# Single-residue replacements in a minibinder against an HTH arsR-type domain-containing protein

The target is an HTH arsR-type domain-containing protein.

Target sequence: MAPSCRPGGVVPIDRHEATAQATLLKAVADPARLQILNLIRSSPSQEACVCDMTDAVGLSQPTVSHHLKVLIEAGLLRRERRGTWAWFTLVPERLREIALIFG

Starting binder sequence: MTVEEVRAAVREFLRLLESATEEQREALIGLHGVNLDPDAFMADIDQGAREMEEIARSGASGVTPEDALRIVADYIEPPIEILQ

In silico complex, binder last:
């Protein structure tokens, strides 16, 4: 019986999983989106109001709104209305998936 | 989405906003911090487009002219849904 050429007999992830991982990484691969995620992660309850984001990131509301939509569609943020303002919370499970891609 | 479609959507939003109820206006403010003053709204649209054009000019990403339109569309579509 010939020895395996693969270390430890590990099977590579399939193309579908690799595509999903690439899509997730592309969602965070933007300076503004990283600033938004950092702002929310650094907040006391890992949440922030939309009004705080435009000021902190220094971008217009349409540009911030676009980035938030990208992050929500990637599953990294959830949106919730609280009184007058929309609030965005970090989805920790999704962040852990990013950390584990190469972990 | 084309430039003409975006311009039509902006005009439609501004038209619908004229007859919006107080409840609809409150929802718009809470959704994305949408400016209810038409001049401020258009200034935000213009600034967002400039920001995306600067990213595209830098050559740092695969940003296309359609991405600039996407920013405006992403900003307008949810507010229009609230007013319908």
């Amino acid at each position: 019986m010939a020895p395996s050429c693969r270390p430890g007999g590990v099977v590579p992830i399939d193309r579908h999983e690799a595509t999903a991982q690439a899509t997730l990484l592309k969602a965070v691969a933007d300076p503004a989106r990283l600033q938004i995620l950092n702002l929310i992660r650094s907040s006391p309850s890992q949440e922030a109001c939309v009004c705080d984001m435009t000021d902190a990131v220094g971008l217009s509301q349409p540009t911030v709104s676009h980035h938030l939509k990208v992050l929500i569609e990637a599953g990294l943020l959830r949106r919730e209305r609280r009184g007058t303002w929309a609030w965005f919370t970090l989805v920790p499970e999704r962040l852990r998936e990013i950390a584990l891609i190469f972990g | 989405m084309t430039v003409e479609e975006v311009r039509a959507a902006v005009r439609e939003f501004l038209r619908l906003l004229e007859s919006a109820t107080e409840e609809q206006r409150e929802a718009l403010i809470g959704l994305h911090g949408v400016n209810l003053d038409p001049d401020a709204f258009m200034a935000d649209i213009d600034q967002g487009a400039r920001e995306m054009e600067e990213i595209a000019r830098s050559g740092a990403s695969g940003v296309t002219p359609e991405d600039a339109l996407r920013i405006v569309a992403d900003y307008i579509e949810p507010p229009i849904e609230i007013l319908q």

All structures and binding outcomes described here are computational predictions, not measurements.

## E51F

The starting design is the first template, and replacing its Glu51, in helix 3, with phenylalanine is predicted to be deleterious. Neither version is placed reliably on the target, so contacts cannot explain the cost of trading a carboxylate for an aromatic ring.

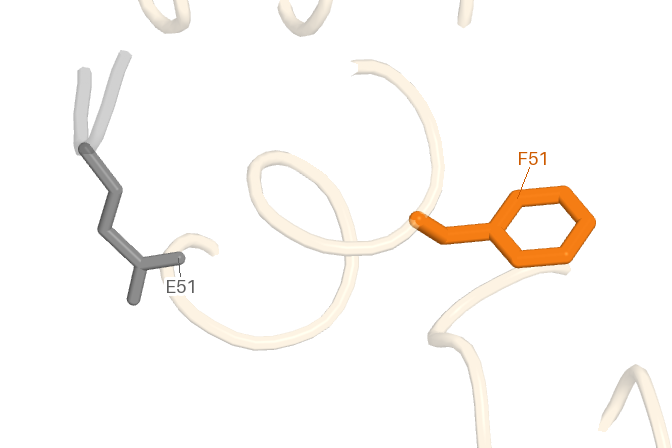
E51F, with the old binder overlaid on the new pose, the old side chain gray and the new one orange; target residues, blue in close-ups, are too distant to appear. Each close-up shows one of several predicted models, with close polar atoms joined by dashes; the description keeps to bonds found in a majority of the models.

## Y75I

In binder helix 4, Y75I is also predicted to be deleterious. A branched aliphatic group takes the place of the phenol ring, but the binding mode is uncertain with either, and Tyr75 stays.

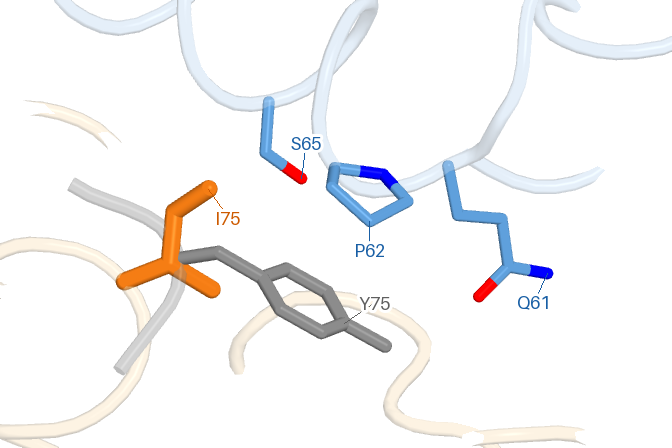
Y75I beside target Gln61, Pro62 and Ser65.

## Y75L

The prediction for Y75L is likewise deleterious. Leucine generally suits helices better than isoleucine, yet this mutant too lacks a dependable pose and is set aside.

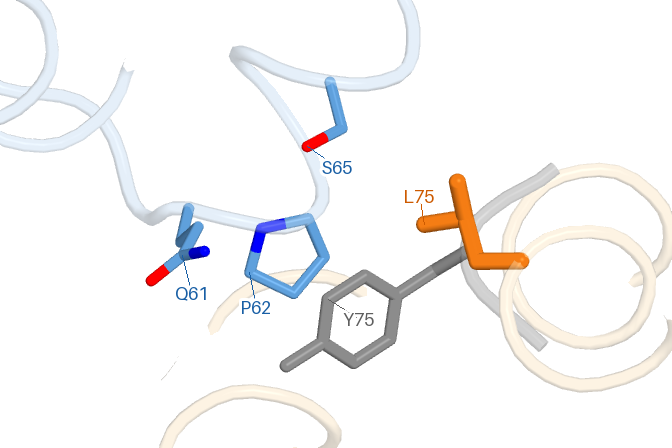
Y75L with target Gln61, Pro62 and Ser65.

## Y75R

Arginine at the same position is predicted to be deleterious. Its positive charge and hydrogen-bond donors leave the docking unresolved, and the template is unchanged.

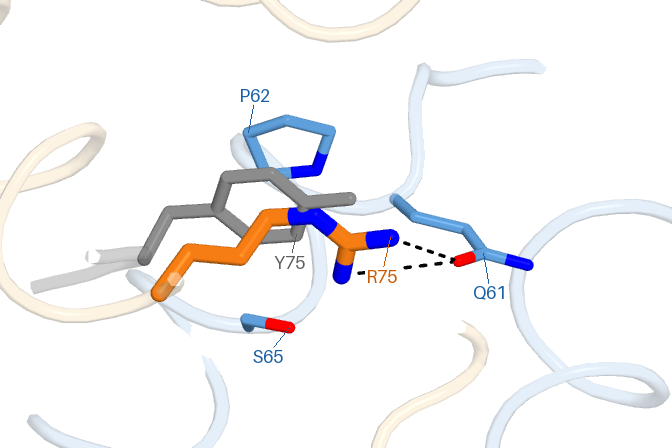
Y75R near target Gln61, Pro62 and Ser65.

## R70A

R70A, in helix 4, is predicted to be neutral. The role of Arg70 cannot be read from the template's uncertain pose, and the small, uncharged alanine makes no lasting contact with the target. Arginine is retained.

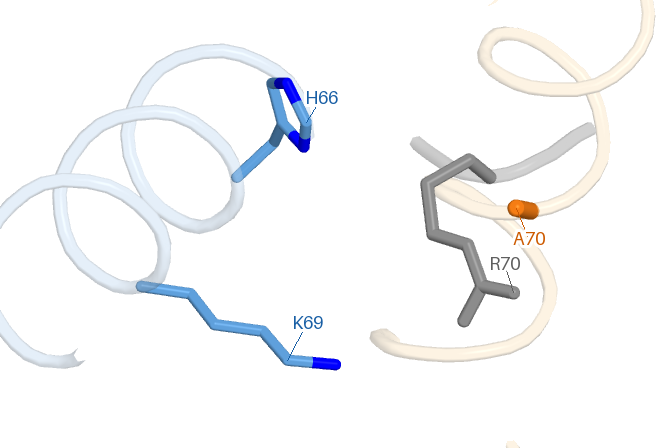
R70A alongside target His66 and Lys69.

## E51S

A deleterious effect is predicted for E51S. Serine keeps this helix 3 position polar but gives up length and charge. With no trustworthy pose before or after, the cause remains open, and the mutant is dropped.

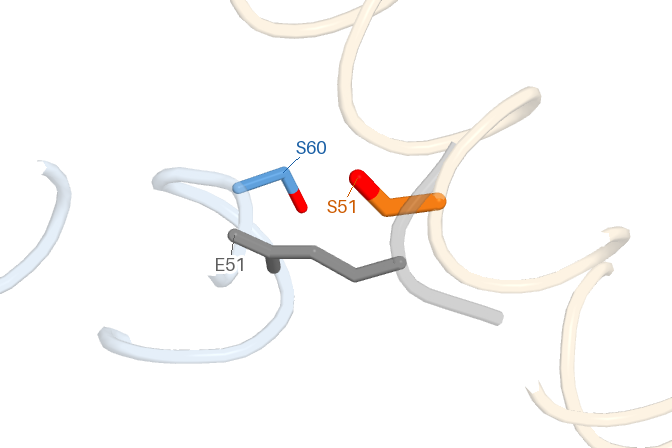
E51S and target Ser60, with the old binder overlaid on the new pose.

## E51L

The E51L mutant is predicted to be deleterious as well, again without a well-defined complex. Aromatic, small polar and aliphatic replacements all fall below glutamate, which suggests that its carboxylate matters. Glu51 remains.

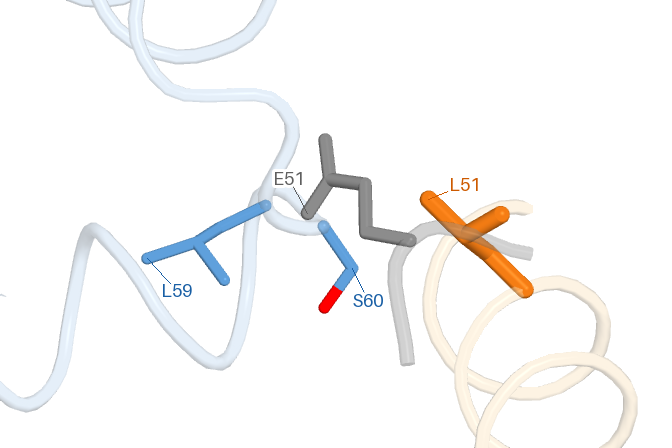
E51L near target Leu59 and Ser60, with the old binder superposed on the new pose.

## S61D

S61D, in a binder loop, is predicted to be strongly beneficial. Whereas the serine version has no reliable placement, Asp61 forms a salt bridge with target Arg33, hydrogen-bonds to target His66, and rests against both His66 and Val70.

These target residues are all helical, and Arg33 lies far from the others in sequence. A carboxylate can pair with arginine's positive charge while accepting a hydrogen bond from histidine, so it plausibly anchors the binder across two parts of the target. This mutant becomes the template.

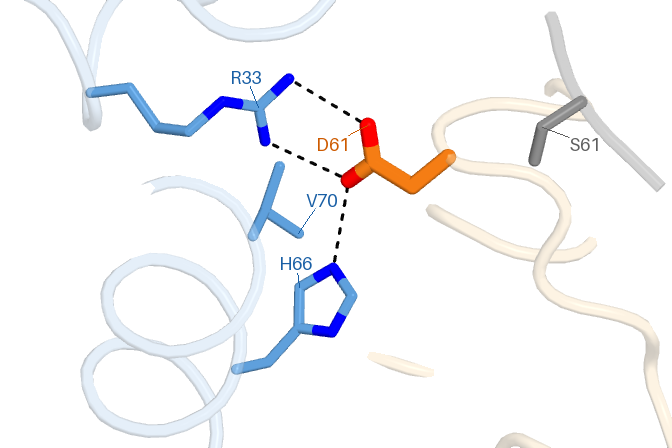
S61D among target Arg33, His66 and Val70, with the old binder overlaid on the new pose.

## I55A

Shortening Ile55 in helix 3 to alanine is predicted to be strongly deleterious. Isoleucine only grazes target Thr63, His66 and His67, but alanine keeps no steady contact and the binder shifts.

Binder Asp44 loses its packing against target Ser60 and its hydrogen bond to the Gln61 backbone, moving onto target Pro62, which binder Ile45 leaves. Target Thr84 gains packing from binder Ile29 and a backbone hydrogen bond with binder Gly30, apparently without compensating. The bulk of Ile55 may hold helix 3 in register despite its light contacts, and it is kept.

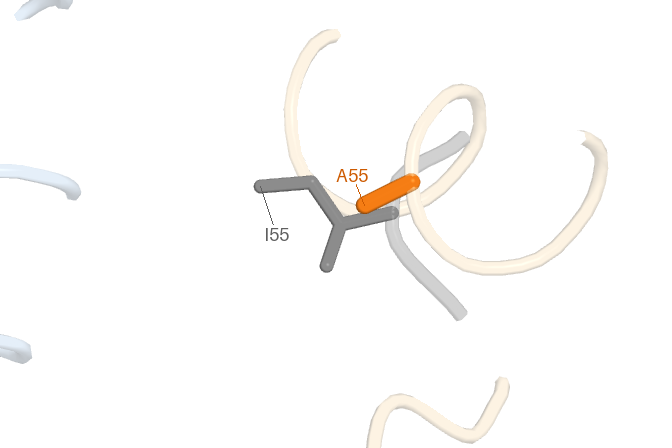
I55A, with the old binder superposed on the new pose and no target residue close enough to draw.

## A49S

A49S, also in helix 3, is predicted to be beneficial. Neither residue engages the target consistently, and binder Asp61 loses its packing against target Val70, so the contacts do not explain the gain. Ser49 joins Asp61 in the template.

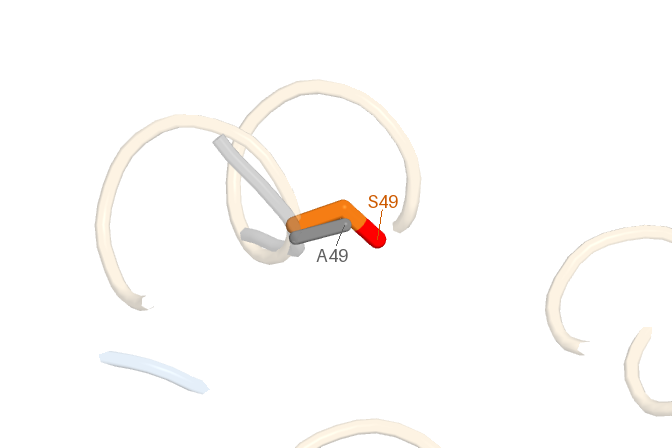
A49S, with no target residue near enough to show.

## E26Q

Replacing Glu26 in helix 2 with glutamine is predicted to be neutral. Acid and amide both just brush target Thr84, suggesting that the charge matters little here. The template keeps Glu26.

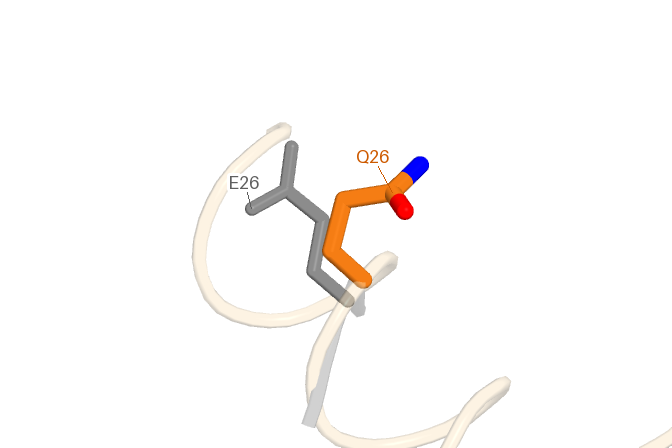
E26Q, with no target residue within drawing range.

## A27K

The neighbouring replacement A27K is also neutral in the prediction. Alanine lightly touches target Arg81, on a strand, whereas lysine finds no stable partner, perhaps because both side chains are positive. A hydrogen bond appears between the backbone of binder His32 and target Gln61 without evident benefit, and the replacement is not adopted.

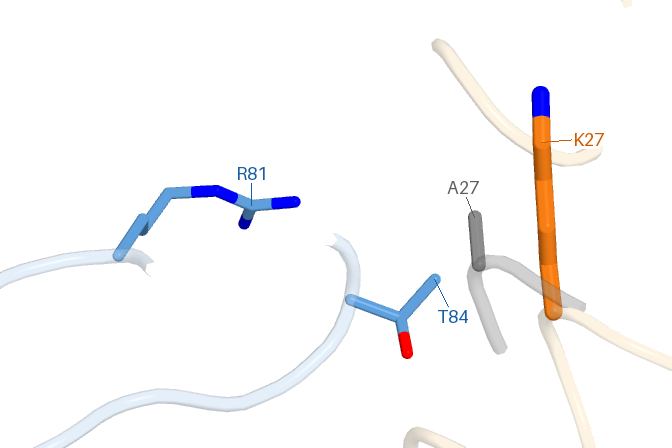
A27K beside target Arg81 and Thr84.

## D67E

D67E, in helix 4, is predicted to make little difference. Neither acid holds a contact with the target, and although binder Met52 gains packing against target Thr63, the template stays as it is.

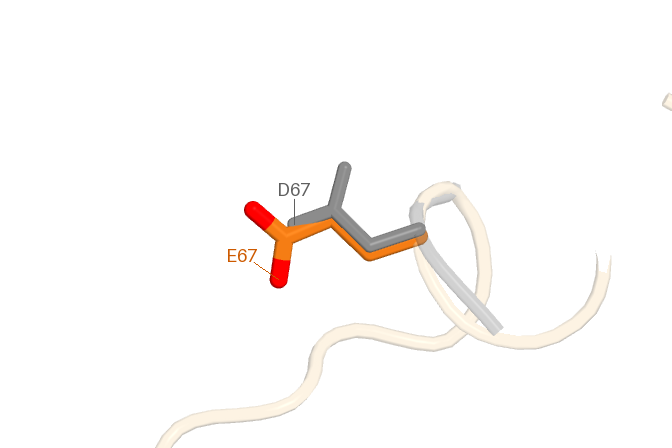
D67E, with no target residue close enough to appear.

## Y75K

A neutral outcome is predicted for Y75K. In the current template, Tyr75 lies against target Gln61, Pro62 and Ser65 and hydrogen-bonds to Gln61. Lysine covers the same residues, presumably with its methylene chain, and bonds to Ser65 instead.

Elsewhere, binder Gly30 and Leu31 gain backbone hydrogen bonds with target Ala86 and Thr84, respectively, and Leu31 meets target Arg81. Packing is lost between binder Asp44 and target Gln61, and from binder Ile45 and Val72 to target Pro62. These changes may offset one another, and tyrosine is retained.

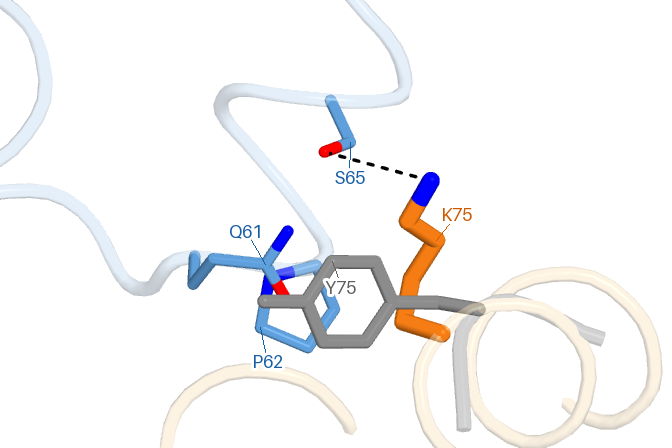
Y75K against target Gln61, Pro62 and Ser65.

## Y75F

Y75F is predicted to be neutral too. Removing the hydroxyl ends this side chain's hydrogen bond to target Gln61, while the ring still covers Gln61, Pro62 and Ser65. The hydroxyl thus seems dispensable, although a new bond from the backbone of binder His32 to Gln61 may mask its loss. The template is unchanged.

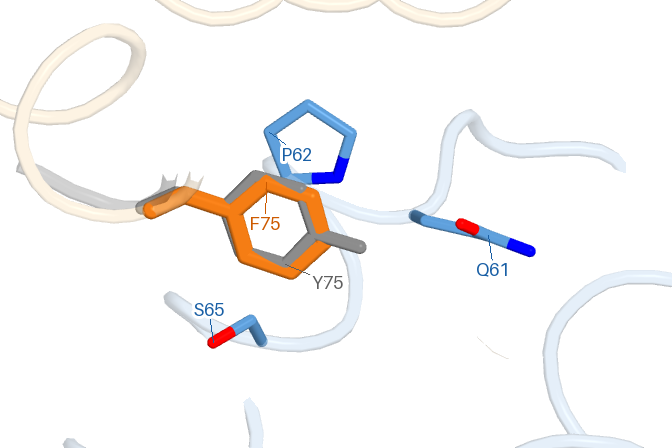
Y75F next to target Gln61, Pro62 and Ser65.

## P65L

For P65L, in helix 4, the predicted effect is negligible. Leucine lifts proline's backbone constraint, but neither residue stays in touch with the target, and the replacement is not carried forward.

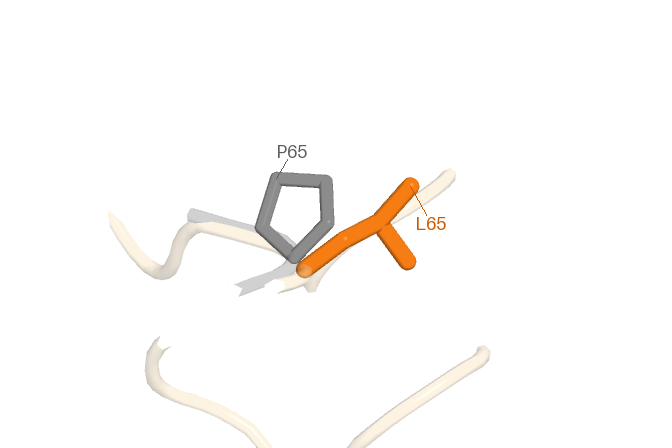
P65L, with no target residue near enough to draw.

## G48Y

G48Y, in helix 3, is predicted to be strongly deleterious. The backbone of Gly48 hydrogen-bonds to Ser60 in a target loop, whereas the tyrosine mutant can no longer be docked with confidence. Having no side chain probably lets glycine approach the loop closely, in a way that a large ring would obstruct. Gly48 is kept.

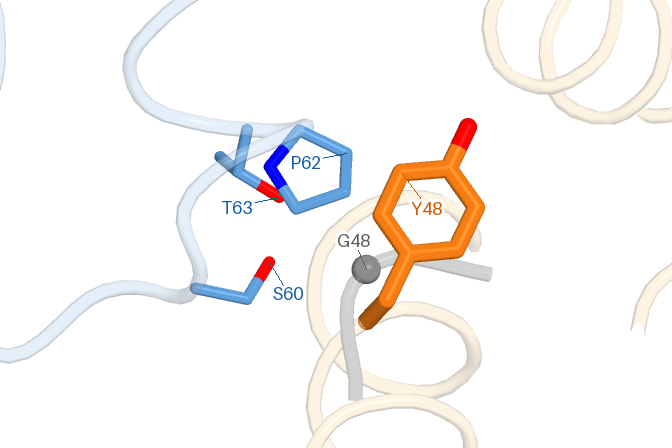
G48Y with target Ser60, Pro62 and Thr63.

## D61S

Returning Asp61 to serine, now with Ser49 present, is predicted to be deleterious. Serine hydrogen-bonds to target Arg33, but the salt bridge disappears, as do the hydrogen bond and packing with target His66. A short, uncharged hydroxyl appears to do only part of the carboxylate's work, and Asp61 stays.

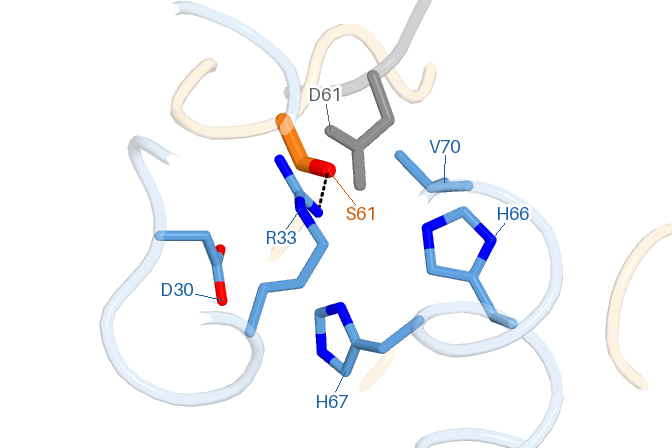
D61S among target Asp30, Arg33, His66, His67 and Val70.

## The resulting design and the target's preferences

The best design overall carries S61D and A49S. It is predicted to be far better than the start and has a confidently modelled interface.

Final binder sequence: MTVEEVRAAVREFLRLLESATEEQREALIGLHGVNLDPDAFMADIDQGSREMEEIARSGADGVTPEDALRIVADYIEPPIEILQ

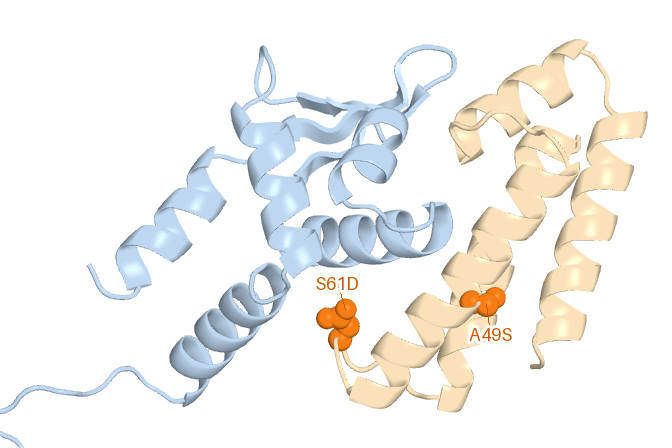
The whole final complex, with the target pale blue, the binder pale orange and the side chains that differ from the start as orange spheres.

The predictions favor a binder that covers the target from Leu59 to His66 and also reaches Arg33. The clearest preference is for aspartate at binder loop position 61, linking target Arg33 and His66, which is supported by replacements in both directions.

Binder helix 3 carries much of the remaining interface. Glycine at position 48 offers its backbone to target Ser60. Glu51 packs against target Leu59 and Thr63 and hydrogen-bonds to Ser60 and Thr63, which may explain the preference for glutamate, although its alternatives are compared only on the starting design. Position 55 favors isoleucine's hydrophobic bulk over alanine, and position 49 favors serine for no visible reason. Binder Asp44 contacts target Ser60 and Gln61, while binder Gln47, Ile45 and Met52 meet target Ser60, Pro62 and His66, respectively; these positions are untested.

In binder helix 4, Val72 and Tyr75 lie against target Pro62. Position 75 seems to need a side chain that spans target Gln61, Pro62 and Ser65, as tyrosine, phenylalanine and lysine all do. Isoleucine, leucine and arginine fare worse, but on the poorly docked starting design, so that result may not transfer.

The replacements tried at binder positions 26, 27, 65, 67 and 70 make little difference. The predictions argue against adding bulk at position 48, trimming position 55 to alanine, or removing the carboxylate at position 51 or 61.